The target is a DUF1844 domain-containing protein from the bacterial candidate phyla. Its binding site is a helical surface of hydrophobic and charged residues, flanked by loops.

Target sequence: MQKHEKPKKEIKKEKKEEEKKEEEEKEEERVEEPKLLDDPIKVKDILFMYILSLEGKAWAYLDLVVHPETQKHKKDVGEARLAIDTIDAIYKIIEDHLSPEEKKDIQVRLTNLRLNFVK

The starting design is an 87-residue minibinder: SSDVDRVVNDLTKVVLEGKEKGETALEALKKFKKVLKEHKGSDVNKYAGTFAFNLASSMINYIENGGPLSFEMVMKAVAFAISLIRQ

All structures and binding effects here are computed, and none is measured. Each round makes replacements in the current lead, the best design so far, which at first is the starting design.

## Round 1: E23H and N54D

The predicted effect of E23H with N54D on binding is neutral, and neither is kept. In binder helix 3, Asn54 hydrogen-bonds to target Glu69. Asp54 instead forms a salt bridge with target Lys57, but its negative charge lies near Glu69, so attraction and repulsion may cancel. Binder loop position 23 makes no lasting contact either way.

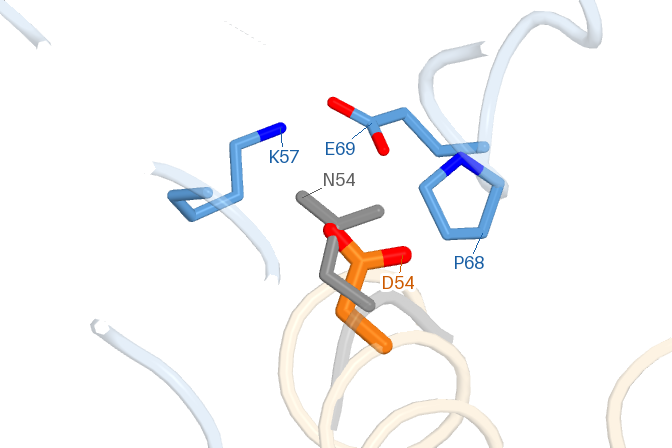
N54D, with the old side chain gray, the new one orange, and target Lys57, Pro68 and Glu69 blue. The close-ups each come from a single predicted structure, whose polar contacts are dashed; the description keeps to bonds found in a majority of the models.

## Round 2: K76L

For K76L, the computed verdict is a loss. Lys76, in binder helix 4, rests against target Leu37 and Ile41 and forms a salt bridge with Asp45. Leucine still touches Leu37 and Asp45 but gives up Ile41 and the charge pairing, which probably explains the drop. Lysine stays.

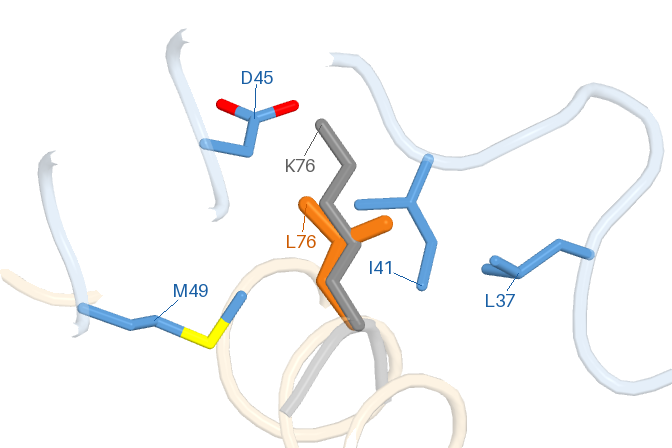
K76L beside target Leu37, Ile41, Asp45 and Met49.

## Round 3: K76H

Within the binder, K76H decreases predicted affinity and is set aside. Histidine keeps target Leu37 and hydrogen-bonds to Asp45, but it too loses the salt bridge and Ile41. A hydrogen bond apparently cannot substitute for lysine's charge and reach.

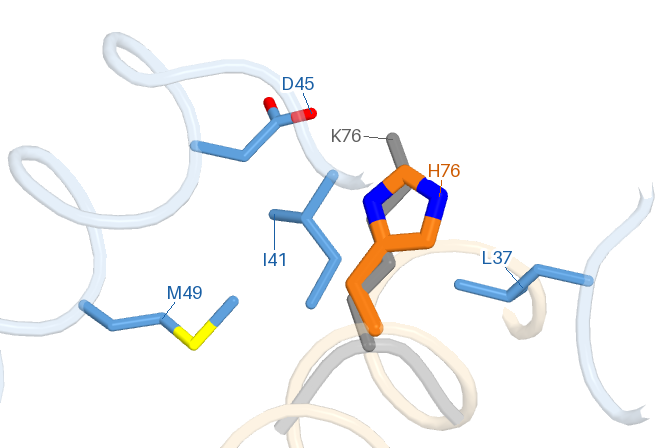
K76H beside target Leu37, Ile41, Asp45 and Met49.

## Round 4: K19Y and M73E

With K19Y and M73E, modelled affinity is diminished versus the current lead, so both are dropped. Met73 in binder helix 4 lies against target Phe48. Glutamate loses that contact and may be repelled by target Asp45. Position 19 in binder helix 1 stays off the interface, though its contribution cannot be separated.

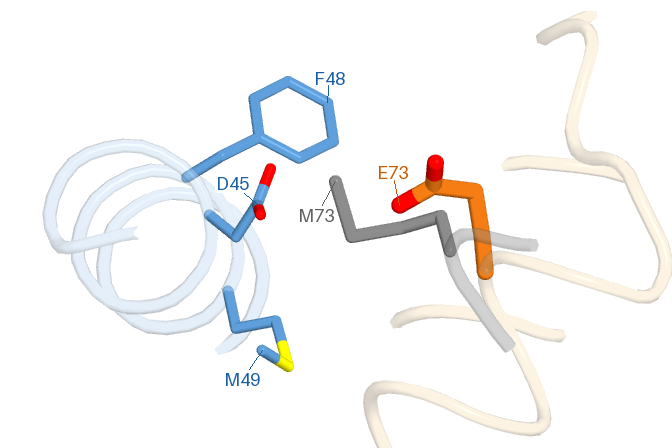
M73E near target Asp45, Phe48 and Met49.

## Round 5: F80L

If the binder carries F80L, it is expected to bind about as strongly. Phe80 in binder helix 4 spans target Ile41, Ile46, Met49 and Tyr50, whereas leucine reaches only Met49. Binder Met73 picks up target Met49 and binder Ala79 picks up Ile41, perhaps compensating. The lead keeps phenylalanine.

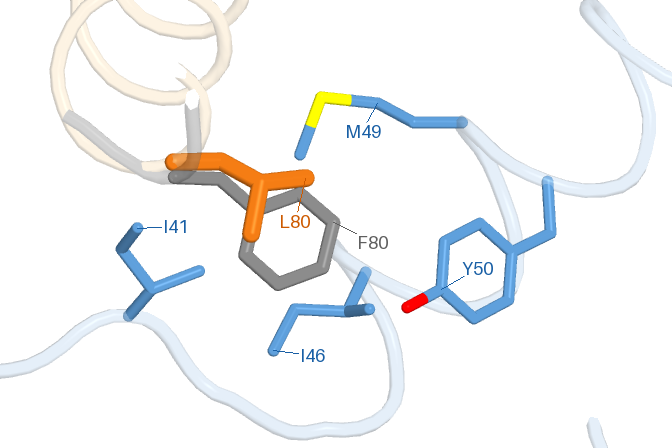
F80L with target Ile41, Ile46, Met49 and Tyr50.

## Round 6: E20K and M73F

The computed effect of E20K with M73F is neutral. Binder Phe73 keeps target Phe48 and extends to Asp45 and Met49, while position 20 in binder helix 1 holds no contact. The broader packing brings no evident benefit, and neither replacement is kept.

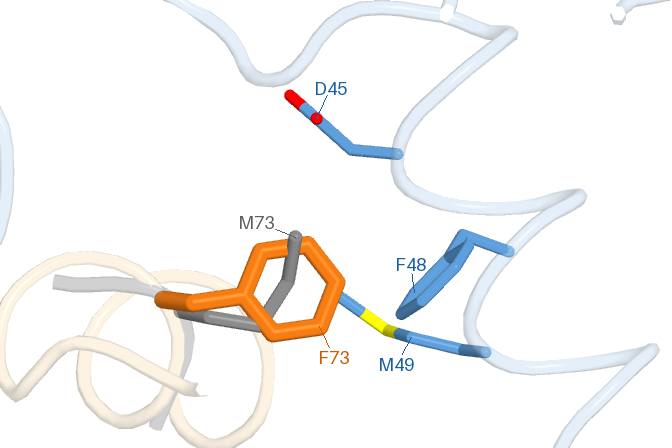
M73F against target Asp45, Phe48 and Met49.

## Round 7: E20R and F53W

For E20R with F53W, the predicted verdict is neutral. In binder helix 3, Trp53 sits on target Pro68 as phenylalanine does, and its ring NH adds a hydrogen bond to that residue's backbone. Such a bond may merely replace one to water. Binder Arg20 finds no stable partner, and the lead is unchanged.

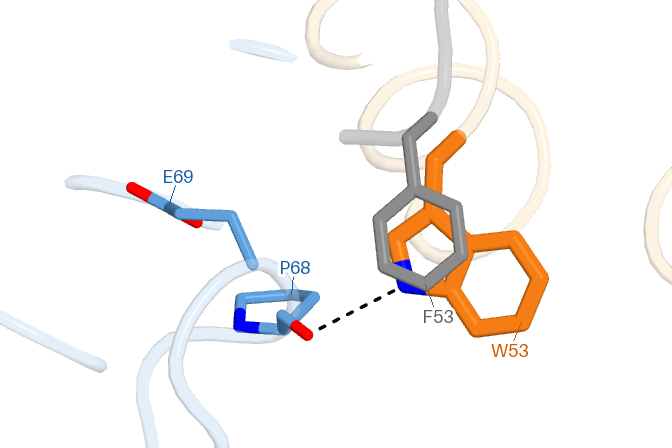
F53W beside target Pro68 and Glu69.

## Round 8: G22Y and L55M

Together, G22Y and L55M do not appreciably alter the binder's modelled affinity and are left behind. In binder helix 3, Met55 meets target Met49 just as leucine does, suggesting that either hydrophobic side chain serves. Binder loop position 22 stays clear of the target, and contacts elsewhere are both gained and lost.

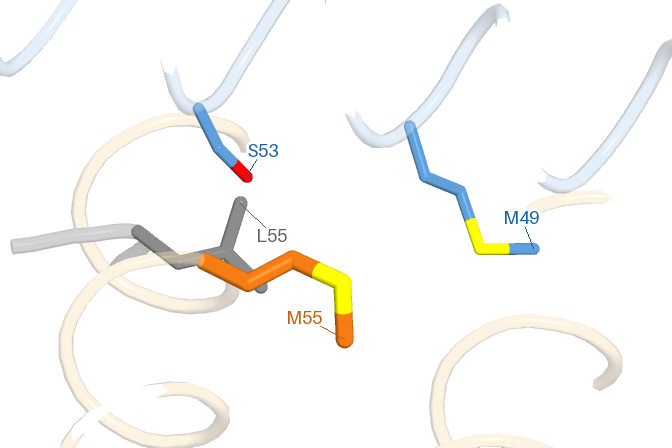
L55M near target Met49 and Ser53.

## Round 9: K21R and V78I

With K21R and V78I, predicted affinity remains near that of the current lead, which stands. Val78 in binder helix 4 only grazes target Leu36, and the larger isoleucine holds no contact. Position 21 in binder helix 1 is uninvolved before and after, so both positions seem peripheral.

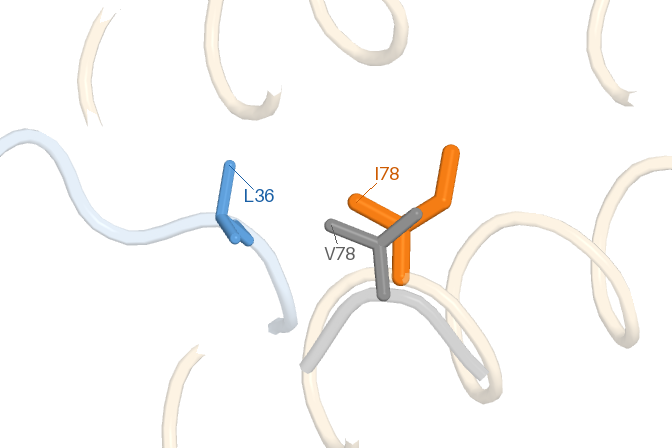
V78I near target Leu36.

## Round 10: M73F

Given M73F alone, the binder is predicted to bind about as strongly. The ring again covers target Asp45, Phe48 and Met49, and binder Ala77 again reaches Met49. This suggests that E20K masks no gain in round 6. Methionine stays.

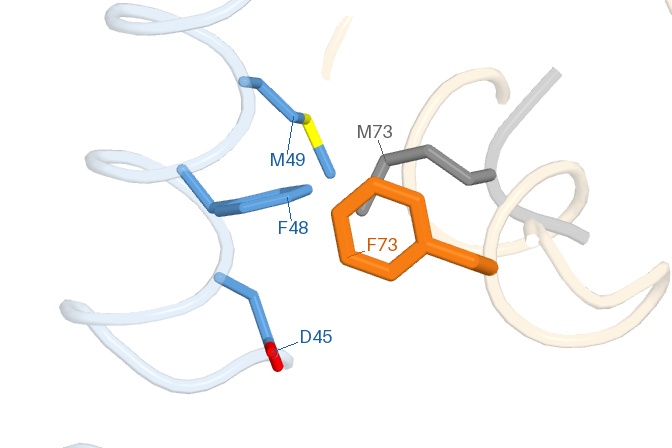
M73F with target Asp45, Phe48 and Met49.

## Round 11: T12I and N61F

The predicted effect of T12I with N61F is positive, and both enter the current lead. In binder helix 1, Ile12 keeps threonine's contacts with target Pro34 and Leu36 and adds Glu33. In binder helix 3, Asn61 has no regular partner, whereas Phe61 lies against target Trp59. Both plausibly bury more nonpolar surface, but neither can be credited alone.

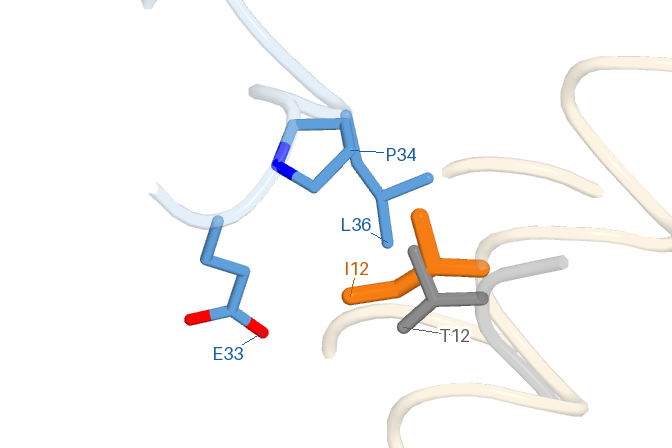
T12I beside target Glu33, Pro34 and Leu36.

## Round 12: Y62I and G66K

For Y62I with G66K, the computed verdict is a large loss, and both are discarded. Tyr62 in binder helix 3 contacts target Phe48, Leu52 and Arg109, and its backbone hydrogen-bonds to Arg109. Isoleucine loses Phe48 and that bond, and binder Asn65 loses its own backbone bond to Arg109.

In the adjoining binder loop, Gly66 skims target Asp105 and Arg109, while Lys66 skims Glu55, Trp59 and Asn112. Either the lost ring or the lost glycine flexibility could disturb the fit around Arg109.

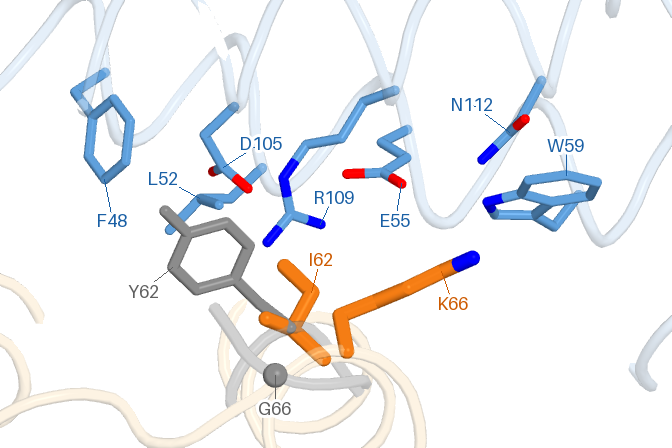
Y62I and G66K among target Phe48, Leu52, Glu55, Trp59, Asp105, Arg109 and Asn112.

## Round 13: N65T

Within the binder, N65T greatly increases predicted affinity and joins the current lead. At the end of binder helix 3, Thr65 keeps asparagine's backbone hydrogen bond to target Arg109 and adds another through its hydroxyl. Holding the arginine with both backbone and side chain is the likely source of the gain.

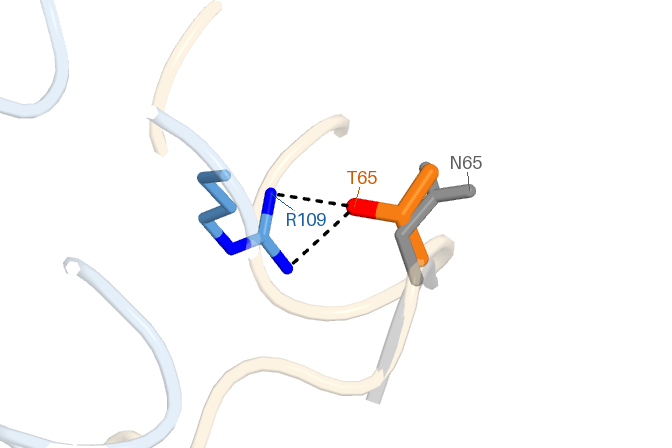
N65T beside target Arg109.

## Round 14: T65I and M75S

With T65I and M75S, modelled affinity falls far below that of the current lead, so neither is kept. Binder Ile65 lacks a hydroxyl, loses the hydrogen bonds to target Arg109 and merely brushes Glu55. In binder helix 4, Ser75 gives up methionine's packing against target Leu36 and hardly reaches Leu37. The result fits an important role for Arg109, although M75S may share the cost.

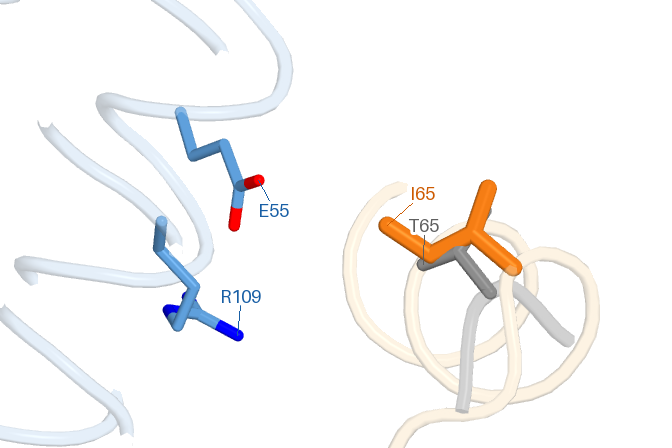
T65I near target Glu55 and Arg109.

## Round 15: S2K

If edited by S2K, the binder is expected to bind about as strongly. At the start of binder helix 1, neither residue settles against the target, so the added charge apparently has no partner. Serine stays.

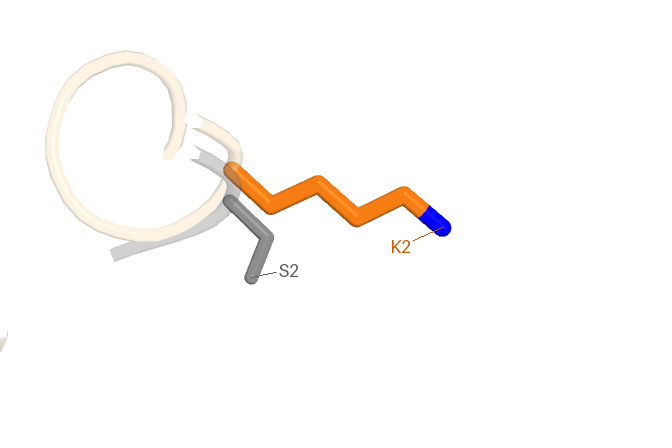
S2K, with no target residue close enough to draw.

## Round 16: K40R

The modelled effect of K40R is neutral, and it is not kept. Lys40, in a binder loop, has only a glancing contact with target Glu69. Arginine preserves the charge without holding that contact, which seems to matter little.

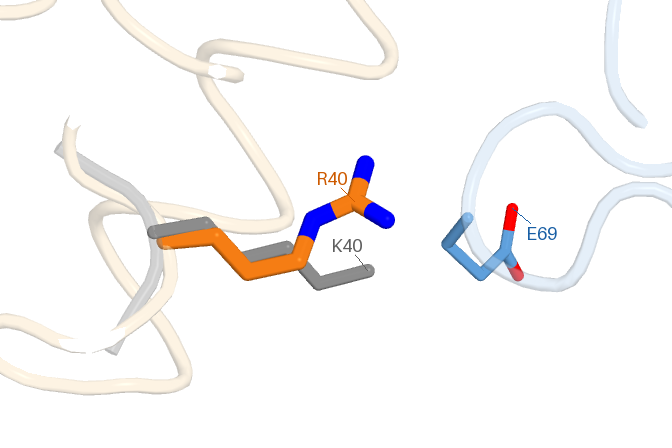
K40R near target Glu69.

## Round 17: F61M and M73I

For F61M with M73I, the predicted verdict is a loss, and the lead stands. Binder Met61 still touches target Glu55 and Trp59, but without an aromatic face. Binder Met73 now rests on target Asp45 and Phe48, whereas the shorter, branched isoleucine scarcely reaches Asp45. Either change could be responsible.

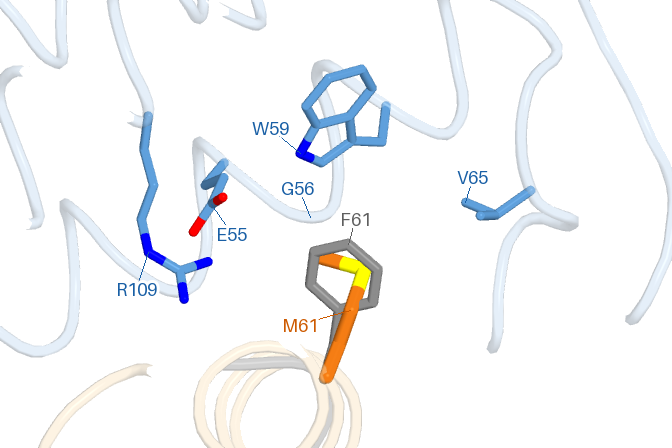
F61M among target Glu55, Gly56, Trp59, Val65 and Arg109.

## The final design

The best design is that of round 13, which carries T12I, N61F and N65T and is predicted to bind far better than the start.

Final sequence: SSDVDRVVNDLIKVVLEGKEKGETALEALKKFKKVLKEHKGSDVNKYAGTFAFNLASSMIFYIETGGPLSFEMVMKAVAFAISLIRQ

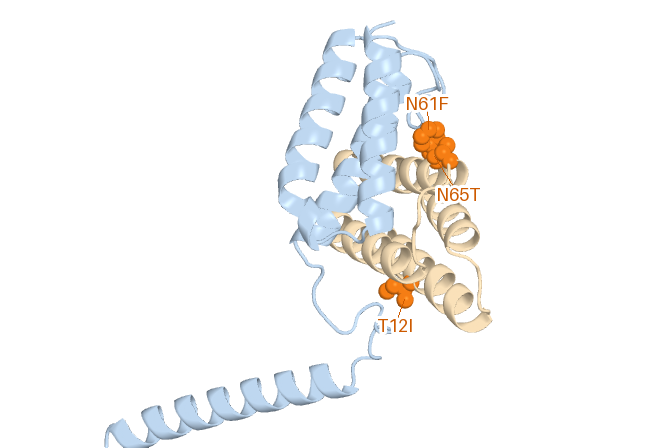
The final complex, with the target pale blue, the binder pale orange and side chains that differ from the start as orange spheres.

## What this target wants

The predictions favor a binder whose helix 3 holds target Arg109, using a small hydroxyl side chain, threonine, at position 65. Binder Tyr62 supports this, covering target Phe48 and Leu52 and, in the final model, hydrogen-bonding to Asp105. An aromatic residue at binder position 61 against target Trp59 and isoleucine at position 12 against target Pro34 and Leu36 are favored as a pair.

In binder helix 4, the models prefer a long, positive lysine at 76 for target Asp45, and a hydrophobic residue at 73 that reaches target Phe48, either methionine or phenylalanine. Binder positions 55 and 80 cover target Met49 and tolerate the hydrophobic alternatives tried. New polar contacts from binder positions 53 and 54, beside target Pro68 and Glu69, bring no predicted gain.

The predictions argue against removing the binder's Lys76 salt bridge. From paired replacements, and so less certainly, they also disfavor glutamate or isoleucine at binder position 73, and changes around 62, 65 and 66 that break the hydrogen bonds to target Arg109.